An antibody Fv against a Bacillota helix-turn-helix transcriptional regulator

The starting design is an antibody Fv that sits across the N-terminal helix of a helix-turn-helix transcriptional regulator from Bacillota. Every structure and binding outcome here is computed, and none has been measured.

Target sequence: MSNLVRETRISKGITQTKLAEMANISRPYLSDIEKGDSNPSAQIAISIARSLDTTVENIFLSDLSYMNNKKKEASK

Starting design: VH: QVQLQESGGGLVQPRGSLKLSCAASGFTFNSPWNNWVRQAPGKGLEWVARIFSKSLNYATYYADSVRDRFTISRDDSQSMLYLQMNNLKTEDTGIYYCVRSKPNKGMYYWGQGTTLTVSS VL: DIQLTQSPSSLAVSAGEKVTMNCKSSQNLDEDDDDDNDLAWYRQKPGQSPKLLIYWASKRASGVPDRFTGSGSGTDFTLTISSVQAEDLAVYYCKQGLLLFTFGGGTKLEIK

In silico complex, binder last:
């Protein structure tokens, strides 16, 4: 699942360490989320969104076009 | 299929102005970030500007070489990206690419470019 | 104000040879508190737009052949082509950053 956590954090001038602290998660786990390698639970996603003063909907995408393109690329 | 098509390039005198456009097609989607990247003749790539999506309040960022002269903007309802270029210099000459990022993967979709020539 | 220096600026090899090209950052891209190795590689074939090959220093973009490998961390990054093919004739650029981008100067690869 793609997300905008890293982009949002950097645009607000917040370090990876600070966001991890605010959301009560480890920095390595936040790094995995920012790379799209891990999908956080709803509870952690809400905590991250609140820490960034935004909504889960704004930064955790339900991207049907992205998901469809991913399936297409895999089938090739 | 995401497709990007730049337009609006041409020949302009120094200190002139020109507006570039980029039309996107393939799906309606409000999350992509949009960039302009340019390339002077025979030279390498130079990032110019970026505008974020609505979810990031359309935040904008510029290379130092174009700050205060160029303005990036977007129209999500028309799937358009723009670059207003003022006070043009000969060093602004080059091919301008419209580039859309894909979340978590960076600058993924590139247009074919439009050519700007700034010459006296 | 991060600068990326690519080397060599150009090289020519025979088809089937292994090629290694380097990208050196003026600053550490994975400092403990602030960042990951947000380094990408792009290929620009003659007369074409650039194409993303590698992101996050080592992840291949979709459709990129296995012969392309990105590696490195901190200040030193490498793109390797394990067995060069004729279609690999291109200029290769490294890029860092998310808000403010920097491209390297490019490495031109020619096939003898």
């Amino acid at each position: 699942m793609s997300n905008l956590v890293r982009e949002t954090r950097i645009s607000k001038g917040i370090t990876q360490t600070k966001l991890a602290e605010m959301a009560n998660i480890s920095r390595p786990y936040l790094s995995d989320i920012e790379k799209g390698d891990s999908n956080p639970s709803a509870q952690i996603a809400i905590s991250i969104a609140r820490s960034l003063d935004t909504t889960v909907e704004n930064i955790f995408l339900s991207d049907l076009s992205y998901m469809n393109n991913k399936k297409k690329e895999a089938s090739k | 299929q995401v497709q990007l098509q730049e337009s609006g390039g041409g020949l302009v005198q120094p200190r002139g102005s020109l507006k570039l456009s980029c039309a996107a097609s393939g799906f309606t989607f409000n999350s992509p970030w949009n960039n302009w990247v340019r390339q002077a003749p025979g030279k390498g790539l130079e990032w110019v500007a970026r505008i974020f999506s609505k979810s990031l309040n359309y935040a904008t960022y510029y290379a130092d070489s174009v700050r205060d002269r160029f303005t990036i903007s977007r129209d999500d309802s028309q799937s358009m990206l723009y670059l207003q270029m003022n006070n043009l210099k000969t060093e602004d000459t080059g091919i301008y690419y419209c580039v859309r990022s894909k979340p978590n993967k960076g600058m993924y979709y590139w247009g074919q470019g439009t050519t700007l020539t700034v010459s006296s | 104000d991060i600068q990326l220096t690519q080397s060599p600026s150009s090289l020519a090899v025979s088809a089937g040879e292994k090629v290694t090209m380097n990208c050196k950052s003026s600053q550490n891209l994975d400092e403990d508190d602030d960042d990951d190795n947000d380094l990408a590689w792009y290929r620009q074939k003659p007369g074409q737009s650039p194409k993303l090959l590698i992101y996050w220093a080592s992840k291949r973009a979709s459709g990129v052949p296995d012969r392309f490998t990105g590696s490195g961390s901190g200040t030193d990054f490498t793109l390797t082509i394990s067995s060069v093919q004729a279609e690999d004739l291109a200029v290769y650029y490294c890029k860092q950053g998310l808000l403010l981008f920097t491209f390297g100067g490019g490495t031109k690869l020619e096939i003898k």

Numbering runs sequentially along each chain and follows no antibody scheme. Heavy-chain Trp33 and Phe52 and light-chain Leu98 and Leu99 lie along the target's Leu4 to Ile10 stretch. Heavy-chain Asn104 hydrogen-bonds to the target backbone at Asn3 and Glu34. Light-chain Asp36 and Asp38 form salt bridges with target Arg6, and light-chain Lys59 pairs with target Asp37. Each candidate makes one edit to the baseline, the best design so far.

The first candidate changes light-chain Asp34 to Ile in CDR-L1, where the aspartate only grazes target Arg9, Gln16 and Arg27. The edit is predicted to leave the binder about as potent as the baseline and is not kept. Ile34 finds no lasting contact, but the pose shifts and light-chain Asp35 pairs with target Arg9, also nearing the like-charged Glu34. This acid-rich loop seems able to use one aspartate in place of another.

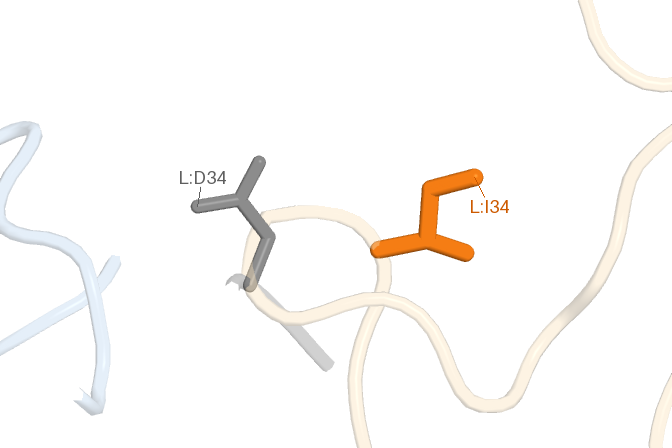
Light-chain Asp34 to Ile, with the old binder laid onto the new pose and no target residue near enough to draw; close-ups show the old side chain gray, the new one orange and target residues blue. In every panel, a dashed line is a polar contact in that particular model; only those that persist from model to model count as bonds in the text.

Light-chain Asp38 to Trp replaces a CDR-L1 residue that forms a salt bridge with target Arg6. Against the baseline, it likely loses on binding by a wide margin, and it is dropped. The complex cannot be placed with confidence, so its contacts are unknown. Lost charge pairing and the bulk of the indole ring could both contribute.

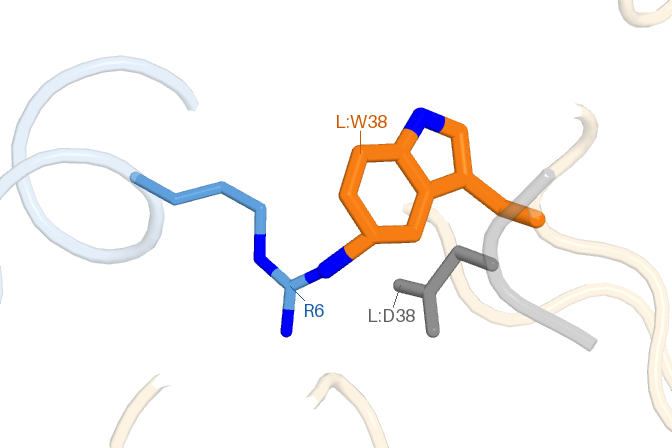
Light-chain Asp38 to Trp, shown with target Arg6.

Light-chain Leu98 to Val shortens a CDR-L3 side chain resting against target Arg6, Glu7 and Ile10. As far as predicted binding goes, the edit is beneficial, and this candidate becomes the baseline. Val98 keeps Glu7 and Ile10 but leaves Arg6, while heavy-chain Pro103 comes away from target Leu4. Since the gain comes without added contact, the smaller side chain may simply fit the helix more comfortably.

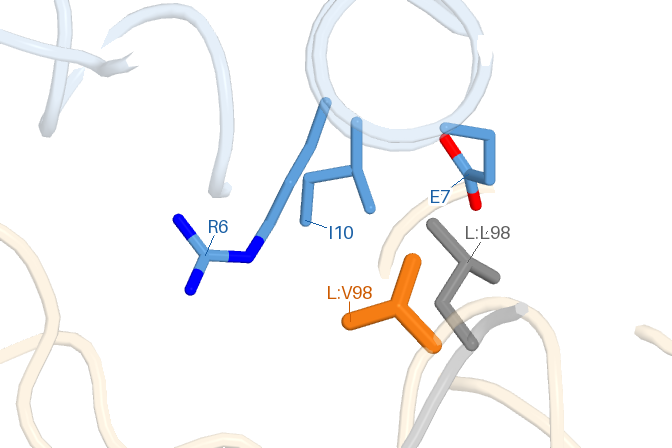
Light-chain Leu98 to Val, with target Arg6, Glu7 and Ile10.

Heavy-chain Trp33 to Leu alters a CDR-H1 residue that now lies against target Glu7. The edit is predicted to make the binder more potent than the baseline, and it is carried forward alongside light-chain Val98. Leu33 only brushes Glu7. Removing a large ring from beside a charged side chain may ease crowding, though the contacts do not establish this.

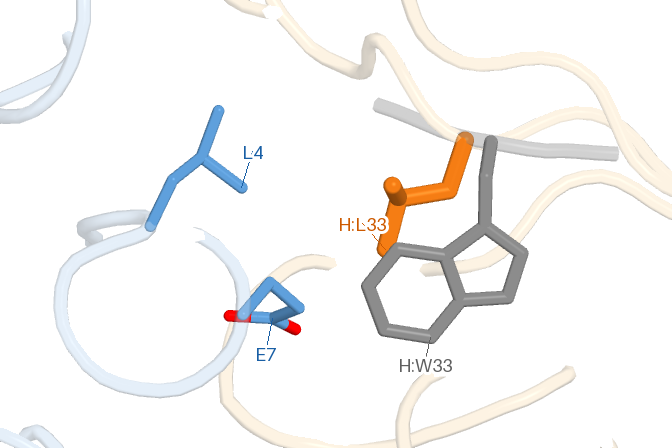
Heavy-chain Trp33 to Leu, with target Leu4 and Glu7.

Also in CDR-H1, heavy-chain Phe27 to Leu replaces a ring in faint contact with target Tyr66. It likely ties with the baseline on binding and is not adopted. Leu27 has no consistent contact with the target, so the touch on that loop probably contributes little.

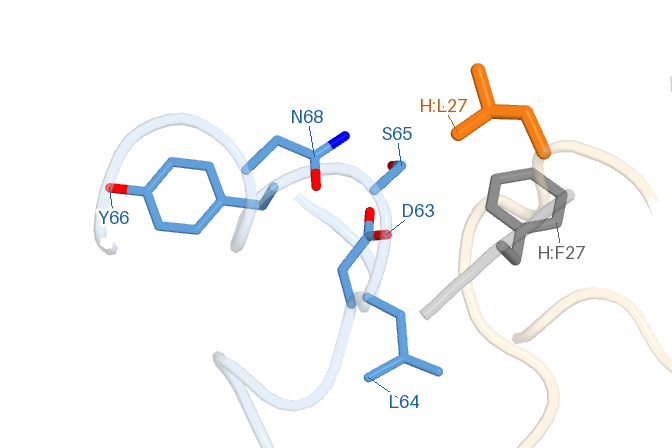
Heavy-chain Phe27 to Leu, beside target residues including Leu64, Ser65 and Tyr66.

Heavy-chain Asn34 to Thr changes a CDR-H1 position with no regular target contact. For binding, the edit is computed to be neutral, and the baseline stands. Thr34 also stays clear of the target. Heavy-chain Leu33 picks up target Leu4 and light-chain Val98 picks up target Arg6, apparently to little effect.

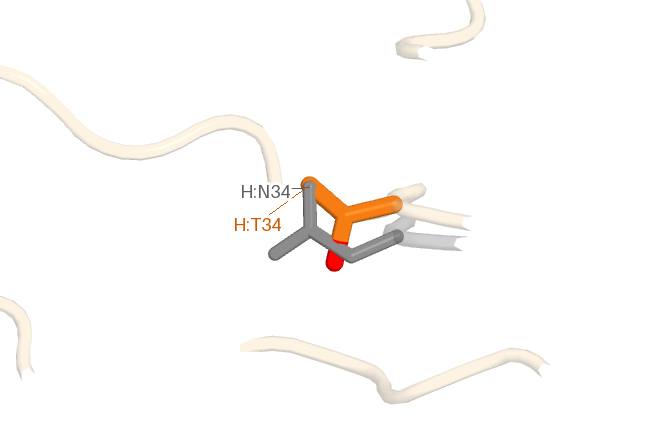
Heavy-chain Asn34 to Thr, with no target residue within drawing distance.

Light-chain Asp33 to Gly removes a CDR-L1 side chain that hydrogen-bonds to target Thr17 in the baseline. The binder is expected to be about equally potent, and the edit is set aside. Gly33 holds no stable contact, light-chain Asp35 loses its salt bridge with target Arg27, and light-chain Val98 reaches target Arg6. The lost polar contacts may be worth little because water can satisfy the same groups.

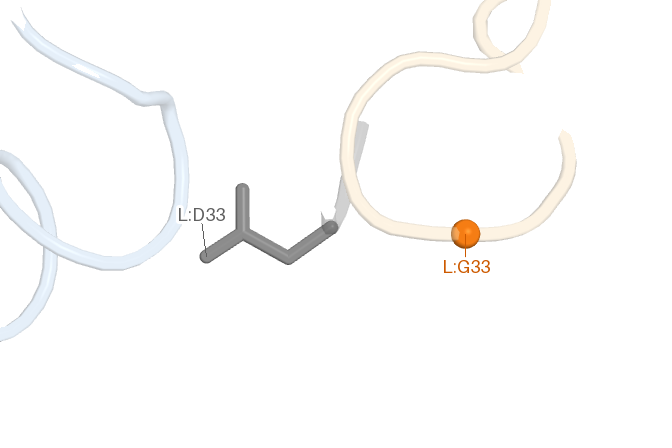
Light-chain Asp33 to Gly, with the old binder overlaid on the new pose and no target residue close enough to show.

Heavy-chain Ser55 to His enlarges a CDR-H2 residue lying against target Asn58. Against the baseline, it likely ties on binding, so serine stays. His55 keeps Asn58 and extends to target Leu61, while heavy-chain Leu33 meets target Leu4. There seems to be room for a ring here but little reward for it.

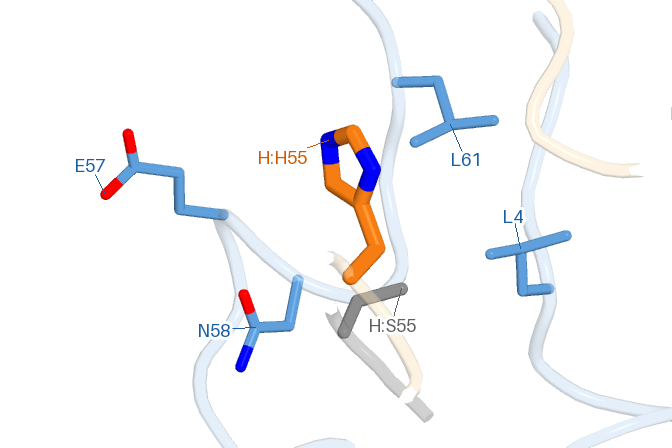
Heavy-chain Ser55 to His, with target Leu4, Glu57, Asn58 and Leu61.

Light-chain Asp34 to Ser revisits a residue that, in the present baseline, forms salt bridges with target Arg6 and Arg9. Its predicted effect on binding is neutral, and it is not retained. Ser34 skims target Gln16, Arg27, Ser31 and Lys35. Light-chain Asp35 lets go of target Arg27, but light-chain Glu31 pairs with target Arg6, and heavy-chain Leu33 meets target Leu4. As with isoleucine, a neighboring acid appears to compensate.

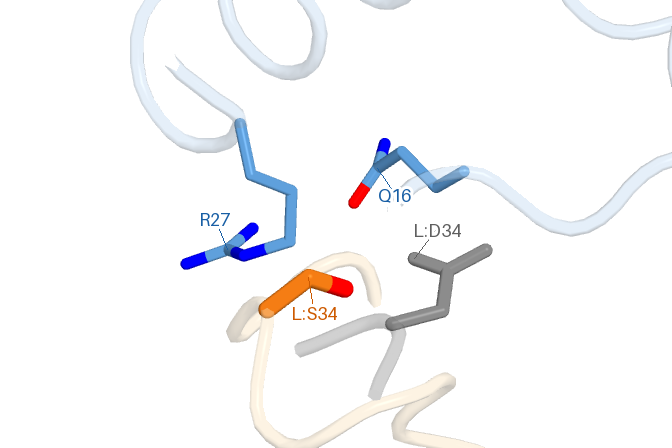
Light-chain Asp34 to Ser, with the old binder laid onto the new pose and target Gln16 and Arg27 drawn.

Heavy-chain Asn104 to Arg changes a CDR-H3 residue that nestles against target Ser2, Lys35 and Gly36 and hydrogen-bonds to the target backbone at Asn3 and Glu34. The edit is predicted to render the binder far less potent than the baseline and is discarded. Arg104 lies in much the same place, but trades those hydrogen bonds for one to the Lys35 backbone. Light-chain Lys59 also loses target Asp37, and heavy-chain Pro103 loses target Leu61. A short amide can probably link the two stretches of backbone in a way that a long, charged side chain cannot.

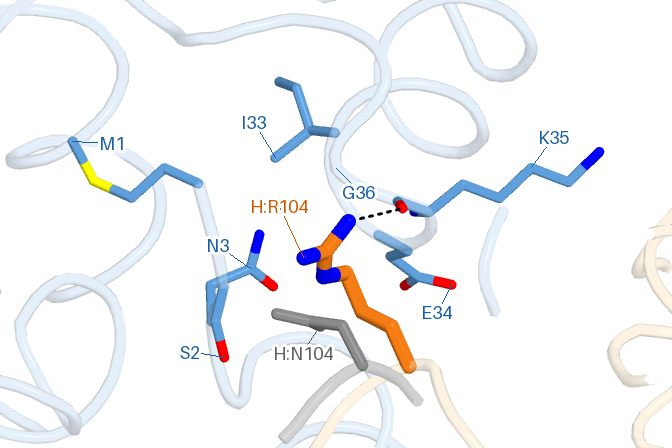
Heavy-chain Asn104 to Arg, among target residues including Ser2, Asn3, Glu34, Lys35 and Gly36.

Heavy-chain Leu56 to Val trims a CDR-H2 residue at the fringe of target Thr8. It likely ties with the baseline on binding and is left out. Val56 makes equally slight contact, now with target Leu4 and Asn58, which suggests that neither side chain bears much load.

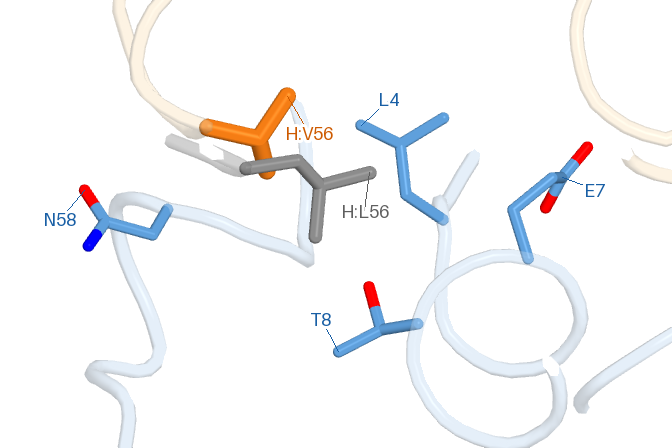
Heavy-chain Leu56 to Val, with target Leu4, Glu7, Thr8 and Asn58.

Light-chain Asp33 to Lys reverses the charge of the residue hydrogen-bonded to target Thr17. As far as modelled binding goes, the edit is neutral, and the baseline is unchanged. Lys33 settles on no target residue, and target Arg6 loses its salt bridge with light-chain Asp36 while gaining contact with light-chain Val98. With glycine also tolerated, this position appears to need neither its charge nor its hydrogen bond.

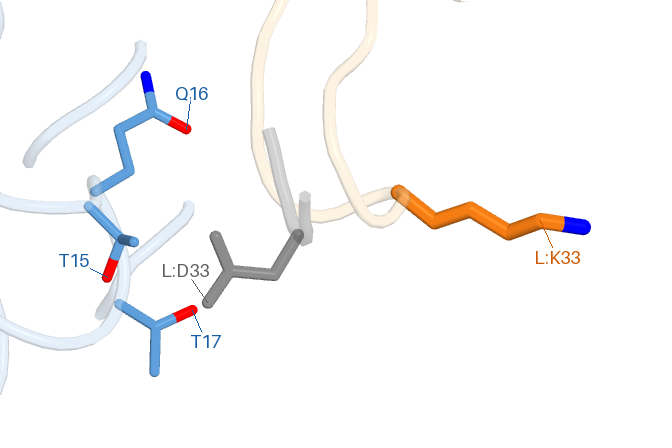
Light-chain Asp33 to Lys, with target Thr15, Gln16 and Thr17.

Heavy-chain Thr28 to Ile alters a CDR-H1 residue that lightly touches target Leu64 and Tyr66. Predicted potency stays level with the baseline, and the edit is not taken up. Ile28 makes a backbone hydrogen bond with target Asn69. This region near the target's C-terminus may be too mobile to offer much grip.

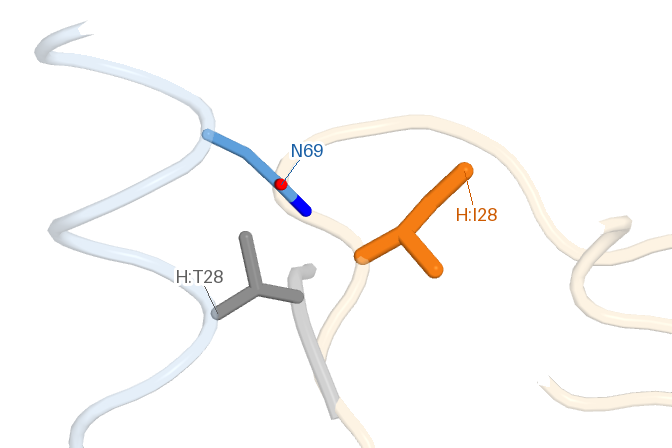
Heavy-chain Thr28 to Ile, with the old binder overlaid on the new pose and target Asn69 drawn.

Heavy-chain Asn104 to Gly removes the amide that sits between the target's Asn3 and Glu34 backbones. Against the baseline, it likely loses on binding, and asparagine stays. The pose shifts, leaving Gly104 with a backbone hydrogen bond to target Glu7. Heavy-chain Pro32 slips off target Leu4, and heavy-chain Pro103 off target Ser2 and Leu61. Together with the arginine result, this suggests that the asparagine's hydrogen bonds anchor the heavy chain.

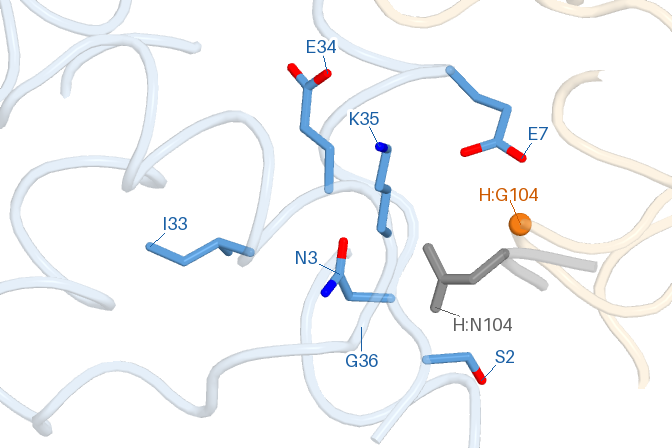
Heavy-chain Asn104 to Gly, with target residues including Asn3, Glu7, Glu34 and Lys35.

Light-chain Val98 to Ile adds a carbon to the side chain that contacts target Glu7 and Ile10. The edit is predicted to be detrimental to binding and is dropped. Ile98 keeps both contacts and reaches target Arg6, as leucine does in the starting design, while light-chain Asp38 loses its salt bridge with that arginine. The extra bulk may nudge Arg6 out of position.

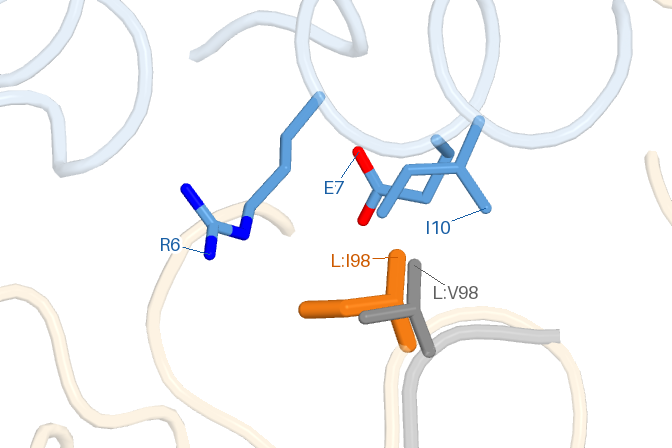
Light-chain Val98 to Ile, with target Arg6, Glu7 and Ile10.

Light-chain Leu99 to Phe changes the adjacent CDR-L3 residue, which lies against target Glu7, Ile10 and Ser11. The binder is expected to be less potent than the baseline, so leucine remains. Phe99 touches the same residues, but heavy-chain Pro103 loses target Leu61 and light-chain Asp35 loses target Arg27. The rigid ring may disturb how the Fv is seated, although its own contacts do not explain the loss.

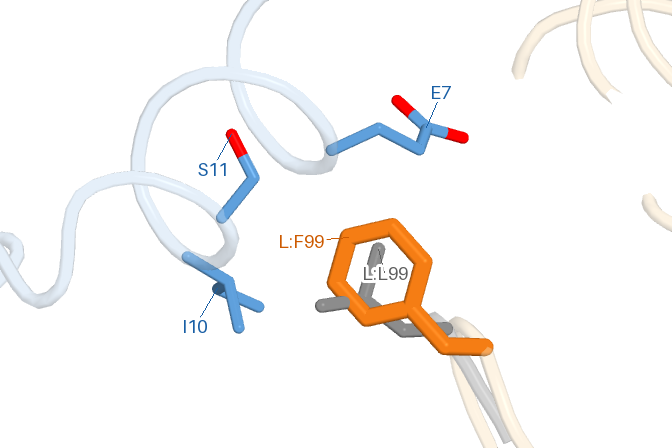
Light-chain Leu99 to Phe, with target Glu7, Ile10 and Ser11.

Light-chain Val98 to Tyr puts an aromatic ring where valine meets target Glu7 and Ile10. Against the baseline, it likely loses on binding and is not kept. The pose shifts and Tyr98 retains only Ile10, while heavy-chain Leu33 and Leu56 move onto Glu7. Light-chain Asp35 swaps target Arg27 for Arg6, light-chain Asp36 loses target Arg6, and heavy-chain Pro103 loses target Leu61. Leucine, isoleucine and tyrosine all trail valine here, which points to limited space.

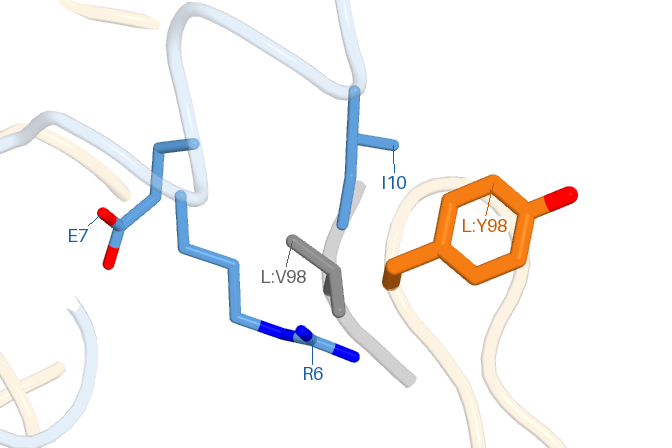
Light-chain Val98 to Tyr, with target Arg6, Glu7 and Ile10.

The best design overall carries light-chain Leu98 to Val and heavy-chain Trp33 to Leu. It is predicted to bind far better than the starting design, with moderate confidence in the modelled interface.

Final design: VH: QVQLQESGGGLVQPRGSLKLSCAASGFTFNSPLNNWVRQAPGKGLEWVARIFSKSLNYATYYADSVRDRFTISRDDSQSMLYLQMNNLKTEDTGIYYCVRSKPNKGMYYWGQGTTLTVSS VL: DIQLTQSPSSLAVSAGEKVTMNCKSSQNLDEDDDDDNDLAWYRQKPGQSPKLLIYWASKRASGVPDRFTGSGSGTDFTLTISSVQAEDLAVYYCKQGVLLFTFGGGTKLEIK

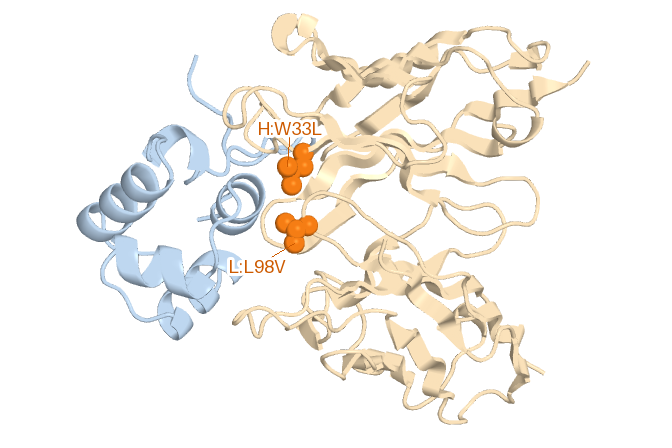
The whole final complex, with the target pale blue, the binder pale orange and the side chains that differ from the start as orange spheres.

The predictions favor modest aliphatic side chains against the target's N-terminal helix: valine at light-chain 98 and leucine at light-chain 99 over target Glu7 and Ile10, and leucine rather than tryptophan at heavy-chain 33. They also favor asparagine at heavy-chain 104, bonded to the target backbone at Asn3 and Glu34, and aspartate at light-chain 38 facing target Arg6, though only tryptophan is tried in its place. Other contacts, including those of heavy-chain Pro32, Phe52 and Pro103 and light-chain Asp36, Trp56 and Lys59, persist but are not tested by any edit.

Light-chain 33 and 34 and heavy-chain 27, 28, 34, 55 and 56 accept the edits tried with little predicted change. What the predictions disfavor is replacing heavy-chain Asn104 with arginine or glycine, or adding bulk at light-chain 38, 98 or 99.